# Edits to a nanobody against UPF0102 protein SYO3AOP1_0546

The target was UPF0102 protein SYO3AOP1_0546 from Hydrogenothermaceae.

Target sequence: MDKTQKGKFFEDKAVRYLESIGYKVLHKNYRSKYGEIDIIAETDNVIVFVEVKGRFTENFGSGEESITKKKIDKIVKTALQFIEENNLQGKDFRFDVVALKGNQIFHLENAFSLE

Starting nanobody, numbered sequentially along the chain: QVQLQESGGGLVQAGGSLRLSCTTSGRLSDSWRLSWFRQAPGEEREFVGAIFLSDGGTYYADSVKGRFTISRDNAKNTFYLQMNSLKTEDTAVYYCAAFGLYKLFKRGGWYYWGQGTQVTVSS

Computed backbone of the complex, before any changes:
Amino acid sequence: MDKTQKGKFFEDKAVRYLESIGYKVLHKNYRSKYGEIDIIAETDNVIVFVEVKGRFTENFGSGEESITKKKIDKIVKTALQFIEENNLQGKDFRFDVVALKGNQIFHLENAFSLE
Amino acid sequence: QVQLQESGGGLVQAGGSLRLSCTTSGRLSDSWRLSWFRQAPGEEREFVGAIFLSDGGTYYADSVKGRFTISRDNAKNTFYLQMNSLKTEDTAVYYCAAFGLYKLFKRGGWYYWGQGTQVTVSS
Repeated sequence: MDKTQKGKFFEDKAVRYLESIGYKVLHKNYRSKYGEIDIIAETDNVIVFVEVKGRFTENFGSGEESITKKKIDKIVKTALQFIEENNLQGKDFRFDVVALKGNQIFHLENAFSLE
Repeated sequence: QVQLQESGGGLVQAGGSLRLSCTTSGRLSDSWRLSWFRQAPGEEREFVGAIFLSDGGTYYADSVKGRFTISRDNAKNTFYLQMNSLKTEDTAVYYCAAFGLYKLFKRGGWYYWGQGTQVTVSS
């Protein structure tokens, strides 16, 4: 399975998980000139920008950084483009990570600080 | 607090050009960006384009790409929207808005909006 097929497999699994807990998936693989957001969803009037990670290291969720500051900046710039293009300026926003290892799903709400 | 004031609107013939200005009263850090929006009567507000202050990067809605350009006068904290090849469908009130990128998680006041300037494109 090539890299693109592996990424799509994990993203599809994350979509099914998010839908199973009541999220409404709005967009997949949203791109800008700055970067990409894997999943954009909505729950309880909050727009949630989701990064999907597959094949965690042994220190999953224990404090090891899996997203660099440079990647966060790209995600934020891409998210703002989505917000403005879809006239969502009045909503609340959140950045989450959905991490997949085998059959385990780890959902980290508010997974990184923007300040 | 950031205050924004648009100017330069007016009446212009189709095919013509117009330059809008947005003057900021406060200091905008590199973590901010400035956006232009427009609203025609009876329509929802529409994104036009934006500039990131960190790197000067710009992007535009498809409807204006290639015709509109956003730029900044670094000396005066003034931002411009250069509108070329204007069409009657570009008729709208144009707004500038400023947004701090790292305020995404805070409610209320996330965008600071100007009062708008009318642009009317006649056939």

All structures and effects on binding were computed by a predictive model, and none was measured.

## Step 1: S35N + F99N + F105M

S35N + F99N + F105M was predicted to weaken binding relative to the starting design, which remained the baseline. Binder Ser35 had hydrogen-bonded to target Glu84, while Phe99 lay against target Leu80 and Phe105 against target Phe95 and Leu114. The variant could not be placed reliably, so its contacts were unknown. Removing two aromatic rings from nonpolar surfaces was a plausible cost.

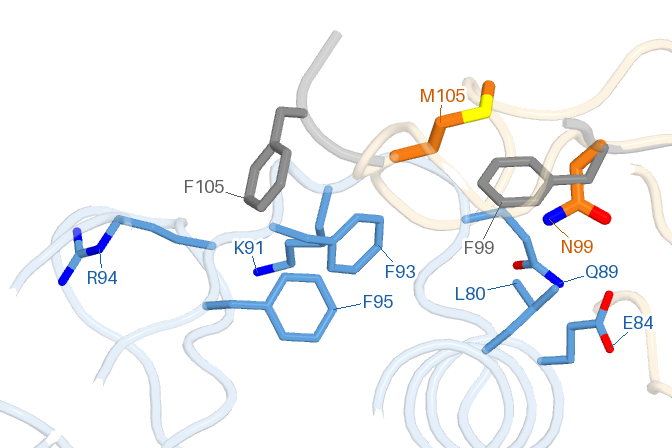
F105M and F99N, with the variant laid onto the baseline pose near target Leu80, Phe93 and Phe95, showing old side chains in gray, new ones in orange and target residues in blue. The close-ups each come from a single predicted structure, whose polar contacts are dashed; the text goes by what most predictions agree on, which may be fewer bonds.

## Step 2: R33P + F99L + Y102R + W110Y

R33P + F99L + Y102R + W110Y was inferior by the score and was dropped. In the binder's CDR1 loop, Arg33 had touched target Leu80 and formed a salt bridge with target Glu84. Proline restricts the backbone and lacks an amide hydrogen, so it may have disturbed the loop, but no dependable pose emerged to show this.

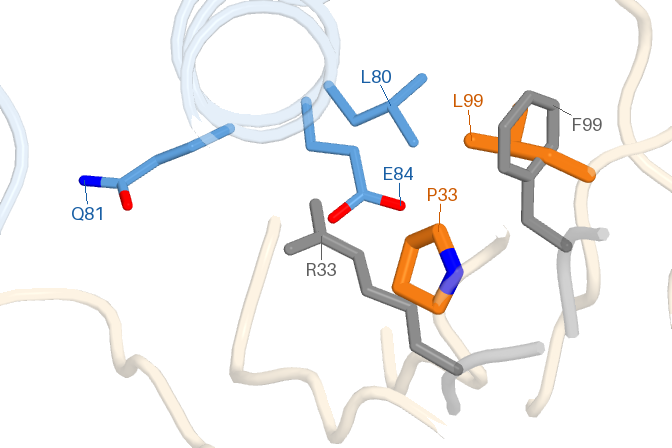
R33P and F99L beside target Leu80, Gln81 and Glu84.

## Step 3: R33G + L104G + K106T

R33G + L104G + K106T left the nanobody less likely to bind, by the model, and was not kept. In CDR3, Leu104 had rested on target Phe93, Phe95 and Leu114, whereas binder Lys106 had no persistent partner. The new arrangement was uncertain. Two glycines probably removed useful packing and made their loops more flexible.

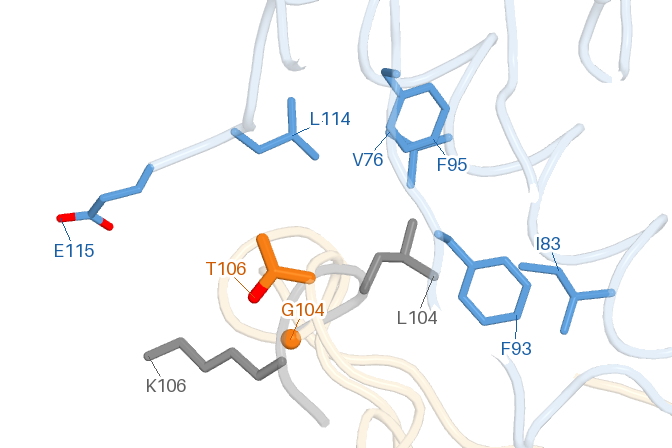
L104G and K106T near target Val76, Ile83, Phe93, Phe95 and Leu114.

## Step 4: R33T + F99L + Y102R

R33T + F99L + Y102R was predicted to stabilize the complex greatly and became the baseline. Binder Thr33 and Leu99 both stayed against target Leu80, although the salt bridge to target Glu84 disappeared. Binder Arg102 preserved the tyrosine's contact with target Leu114 and added a hydrogen bond to its backbone.

Smaller side chains may have fitted better around Leu80, and the new bond may have secured CDR3, but no edit was isolated. Because step 2 also contained F99L + Y102R, its poorer result pointed to Pro33, Tyr110 or both in the binder.

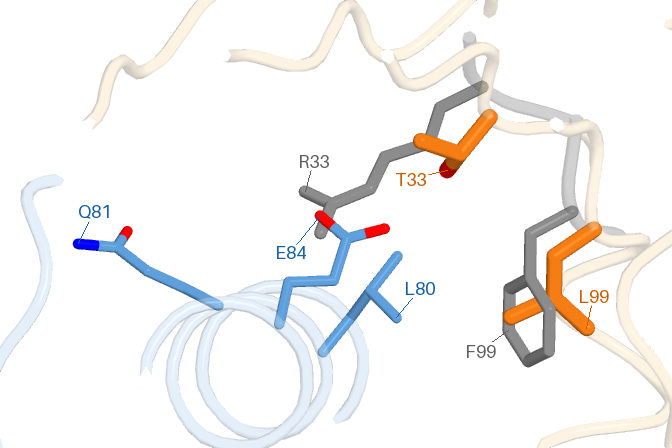
R33T and F99L beside target Leu80, Gln81 and Glu84.

## Step 5: G57V + L101I + Y111I

A large predicted weakening of binding followed G57V + L101I + Y111I, and the baseline stood. Binder Tyr111 had lain against target Glu84 and Gln89 and hydrogen-bonded to the glutamate, while isoleucine retained only the Gln89 contact. Binder residue 101 switched from target Val76 to Leu80, and Val57 settled on target Tyr34. The added packing apparently did not compensate for losing the tyrosine's interactions, the Val76 contact or both.

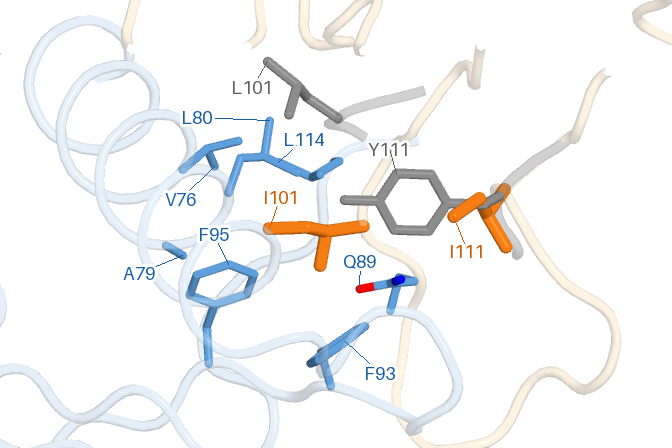
L101I and Y111I, with the old binder laid onto the new pose, near target Val76, Leu80 and Gln89.

## Step 6: F52E + R102S + Y111A

F52E + R102S + Y111A was far inferior by the score and was discarded. The edits struck three parts of the interface: binder Phe52 on target Tyr34, Lys77 and Leu80, Arg102 on target Leu114, and Tyr111 on target Glu84 and Gln89. The model found no convincing placement. Stripping away so much contact surface was a likely cause, though the blame could not be divided.

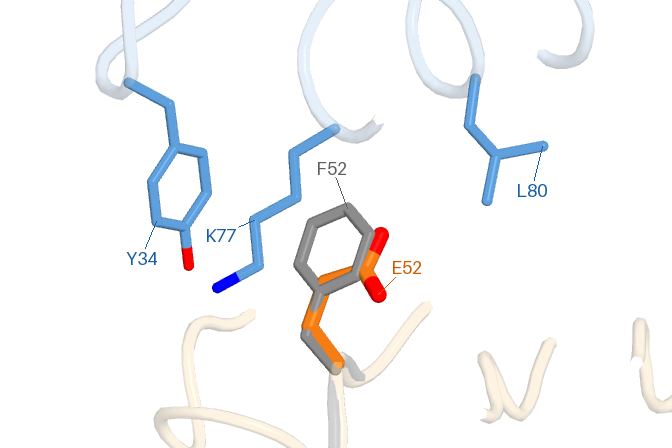
F52E, with the variant laid onto the baseline pose, beside target Tyr34, Lys77 and Leu80.

## Step 7: T33R + S54D + L99F

T33R + S54D + L99F was predicted to destabilize the complex and was set aside. It restored the binder's larger residues beside target Leu80, along with the salt bridge to target Glu84. Binder Asp54 replaced serine's hydrogen bond to target Lys77 with a salt bridge, but lay close to target Asp73 and next to binder Asp55. Crowding at Leu80 or this concentration of negative charge may have outweighed the new ion pairs.

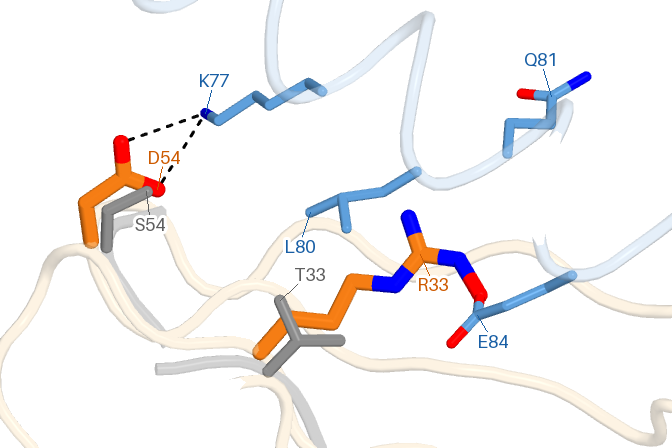
T33R and S54D near target Lys77, Leu80 and Glu84.

## Step 8: D55V + K106Y

With D55V + K106Y, the model judged binding much less likely, so neither edit was retained. In CDR2, Asp55 had formed a salt bridge with target Lys77 and a hydrogen bond with target Tyr34, while binder Lys106 only grazed target Phe93. The variant's pose was unresolved. Leaving Lys77 without an acidic partner may have mattered, as may the bulk of the new tyrosine.

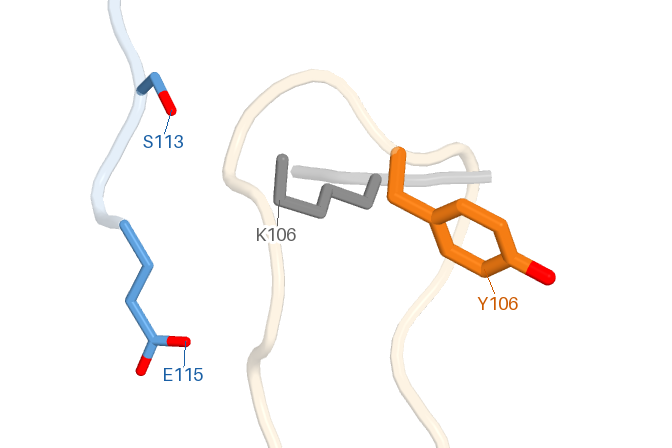
K106Y near target Ser113 and Glu115.

## Step 9: W32Y + G100D

W32Y + G100D was predicted to strengthen binding, and both edits entered the baseline. Neither position touched the target consistently before or after, so direct contacts did not explain the gain. Neighboring binder Leu101 did acquire a contact with target Leu80, which suggested an indirect effect on loop shape.

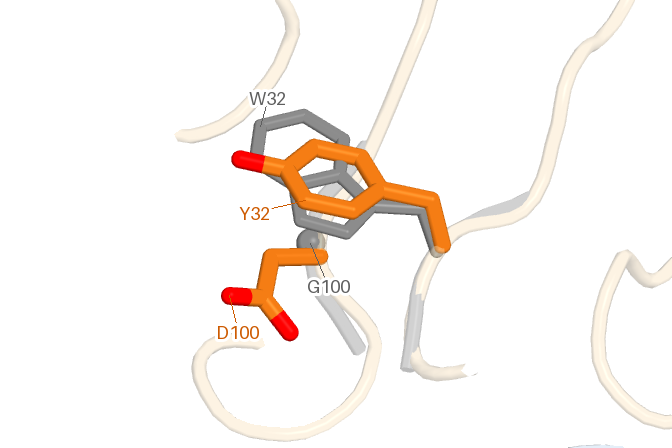
W32Y and G100D, with no target residue close enough to be drawn.

## Step 10: L101W + L104Y + F105L

L101W + L104Y + F105L proved inferior by the score and was not adopted. Binder Phe105 had been nestled among target Phe49, Phe93, Arg94, Phe95 and Phe112, whereas leucine reached only Phe93, Phe95 and Leu114. Binder Trp101 kept its predecessor's partners, and Tyr104 gained a hydrogen bond to the backbone of target Gln89 but left target Val76. The pose shifted, and binder Ser54 lost its bond to target Lys77. The aromatic cluster probably suited phenylalanine better, although the two enlarged side chains could also have displaced the loop.

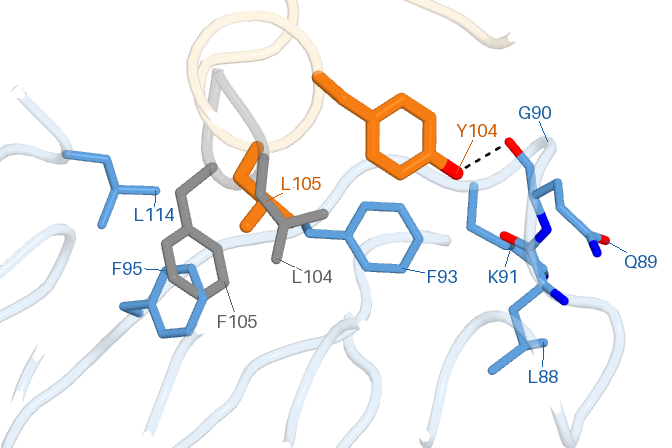
F105L and L104Y near target Gln89, Phe93, Phe95 and Leu114.

## Step 11: T33Q + Y59F + L101D

Weaker binding was predicted for T33Q + Y59F + L101D, leaving the baseline unchanged. Without its hydroxyl, binder residue 59 no longer hydrogen-bonded to target Glu84, although binder Gln33 now did. Binder Asp101 put a carboxylate against nonpolar target Val76 and Leu80, where shedding its water was probably costly. A backbone hydrogen bond between binder Thr58 and target Lys33 also vanished.

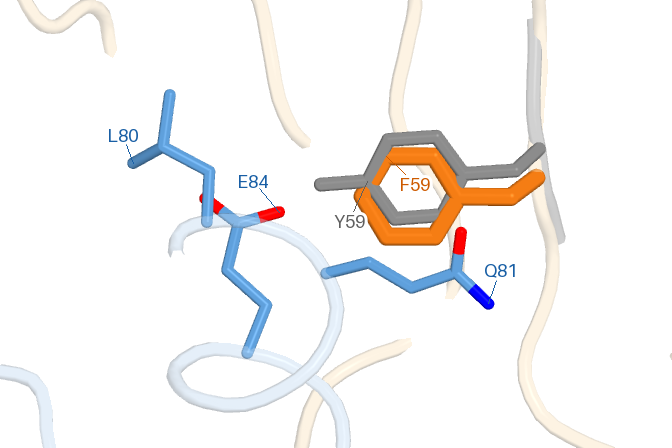
Y59F beside target Leu80, Gln81 and Glu84.

## Step 12: F52G + G57W

F52G + G57W was predicted to destabilize the complex and went no further. The pair moved an aromatic ring within CDR2: Gly52 gave up target Tyr34 and Lys77, and Trp57 covered both, plus target Leu80. Meanwhile, binder Ser54 lost its bond to Lys77, and binder Leu101 left Leu80. Reaching the same surface from another position seemed to disturb the surrounding fit.

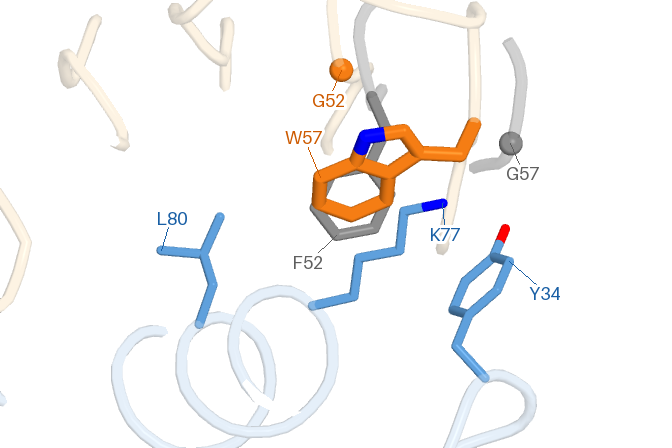
G57W and F52G beside target Tyr34, Lys77 and Leu80.

## Step 13: T33L + S54E

T33L + S54E was markedly inferior by the score and was rejected. Binder Leu33 still met target Leu80. Binder Glu54 paired with target Lys77 but approached the like charge of target Asp73, and binder Leu104 lost contact with target Ile83. As in step 7, a larger residue 33 accompanied a second acid beside binder Asp55, so bulk and repulsion both remained possible explanations.

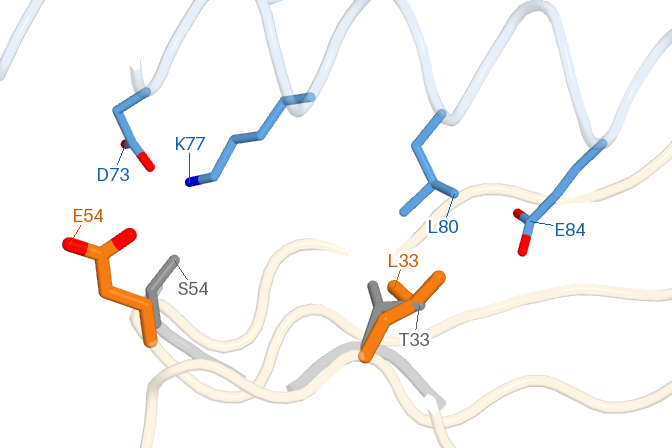
S54E and T33L near target Asp73, Lys77, Leu80 and Glu84.

## Step 14: F52Y + D55I

The model rated F52Y + D55I less likely to bind, and the baseline held. Binder Tyr52 kept the ring's contacts with target Tyr34 and Lys77 and added a hydrogen bond to the lysine's backbone. Binder Ile55 touched the same residues but could not form a salt bridge. Together with step 8, this suggested that nonpolar contact was a poor substitute for an acid near Lys77.

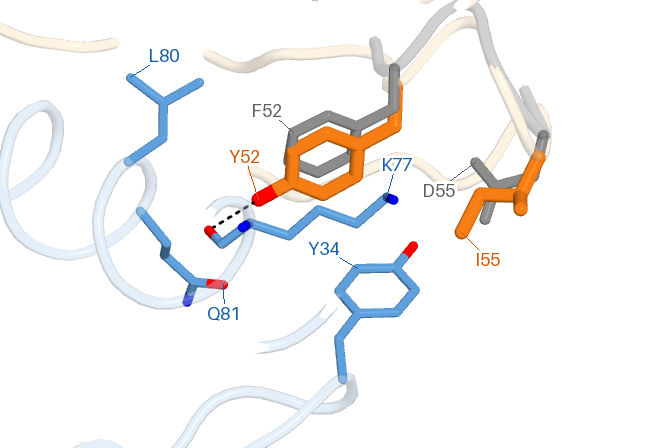
F52Y and D55I near target Tyr34, Lys77 and Leu80.

## Step 15: G57S + L99I + L101F

G57S + L99I + L101F left predicted binding about the same and was not carried forward. Binder Ser57 hydrogen-bonded to target Tyr34, and Ile99 sat more firmly on target Leu80. However, binder Phe101 kept only target Val76, Thr33 left target Leu80, and Ser54 lost its bond to target Lys77. Gains and losses appeared to cancel.

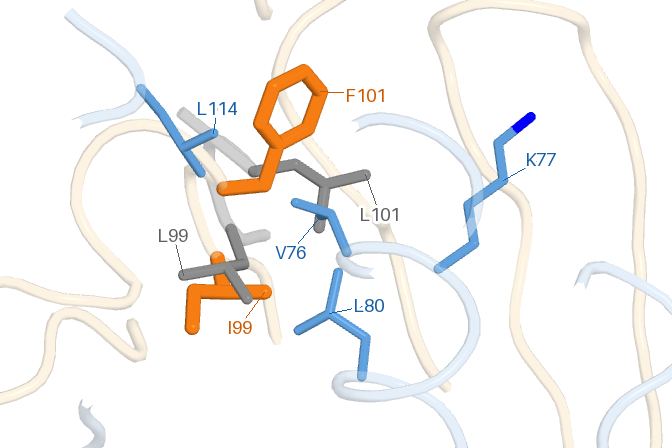
L101F and L99I near target Val76, Lys77, Leu80 and Leu114.

## Step 16: S54D + D55G + R107P + W110Y

S54D + D55G + R107P + W110Y was superior by the score and became the baseline. The salt bridge to target Lys77 passed from binder position 55 to 54, despite the nearness of target Asp73, and the backbone of binder Gly56 gained a hydrogen bond to target Tyr34. Binder Pro107 gave up a salt bridge with target Asp92, which binder Tyr110 only brushed. In the binder's framework, Arg45 exchanged a backbone hydrogen bond with target Asn87 for hydrogen bonds to Asn87 and Gln89.

Unlike steps 7 and 13, this step moved the loop's acid without doubling it. That may have made Asp54 acceptable, although none of the four edits could be credited alone.

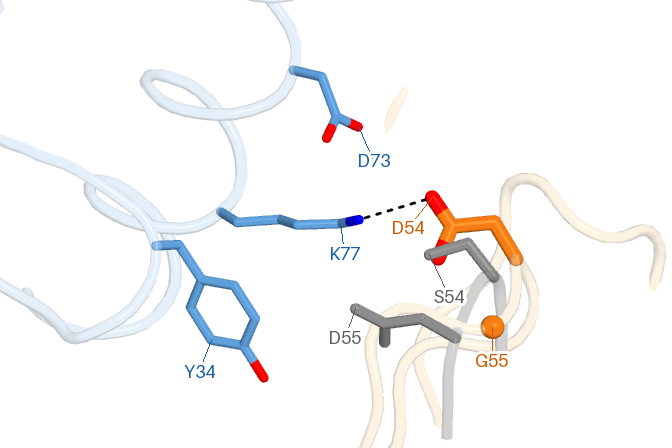
S54D and D55G beside target Tyr34, Asp73 and Lys77.

## The resulting design and the target's preferences

The best design came from step 16 and was predicted to bind far more strongly than the starting nanobody. It carried W32Y + R33T + S54D + D55G + F99L + G100D + Y102R + R107P + W110Y.

Final sequence: QVQLQESGGGLVQAGGSLRLSCTTSGRLSDSYTLSWFRQAPGEEREFVGAIFLDGGGTYYADSVKGRFTISRDNAKNTFYLQMNSLKTEDTAVYYCAALDLRKLFKPGGYYYWGQGTQVTVSS

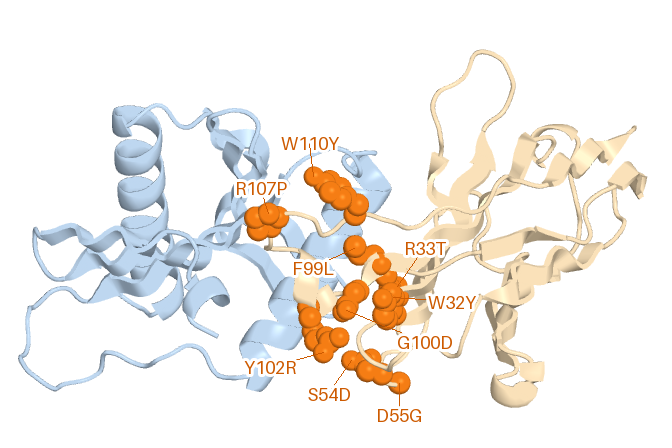
The whole final complex, with the target in pale blue, the binder in pale orange and side chains that differ from the start as orange spheres.

The predictions favored a nonpolar face on CDR3: Leu101 on target Val76 and Leu80, Leu104 on target Val76, Ile83 and Phe93, and Phe105 among target Phe49, Phe93, Phe95 and Phe112. Around target Glu84, they favored hydroxyl donors at binder Ser35, Tyr59 and Tyr111, flanked by the unedited framework rings Phe37 and Phe47. Compact binder Thr33 suited target Leu80, and an aromatic ring at binder position 52 covered target Tyr34 and Lys77.

Near Lys77, the favored designs carried a single acid, at binder position 54 or 55, while those with two or none fared worse. The predictions also argued against bulk at binder position 33, charge against the nonpolar patch, and removal of the rings at binder positions 52, 105 and 111. Since every step combined edits, each of these preferences remained an inference.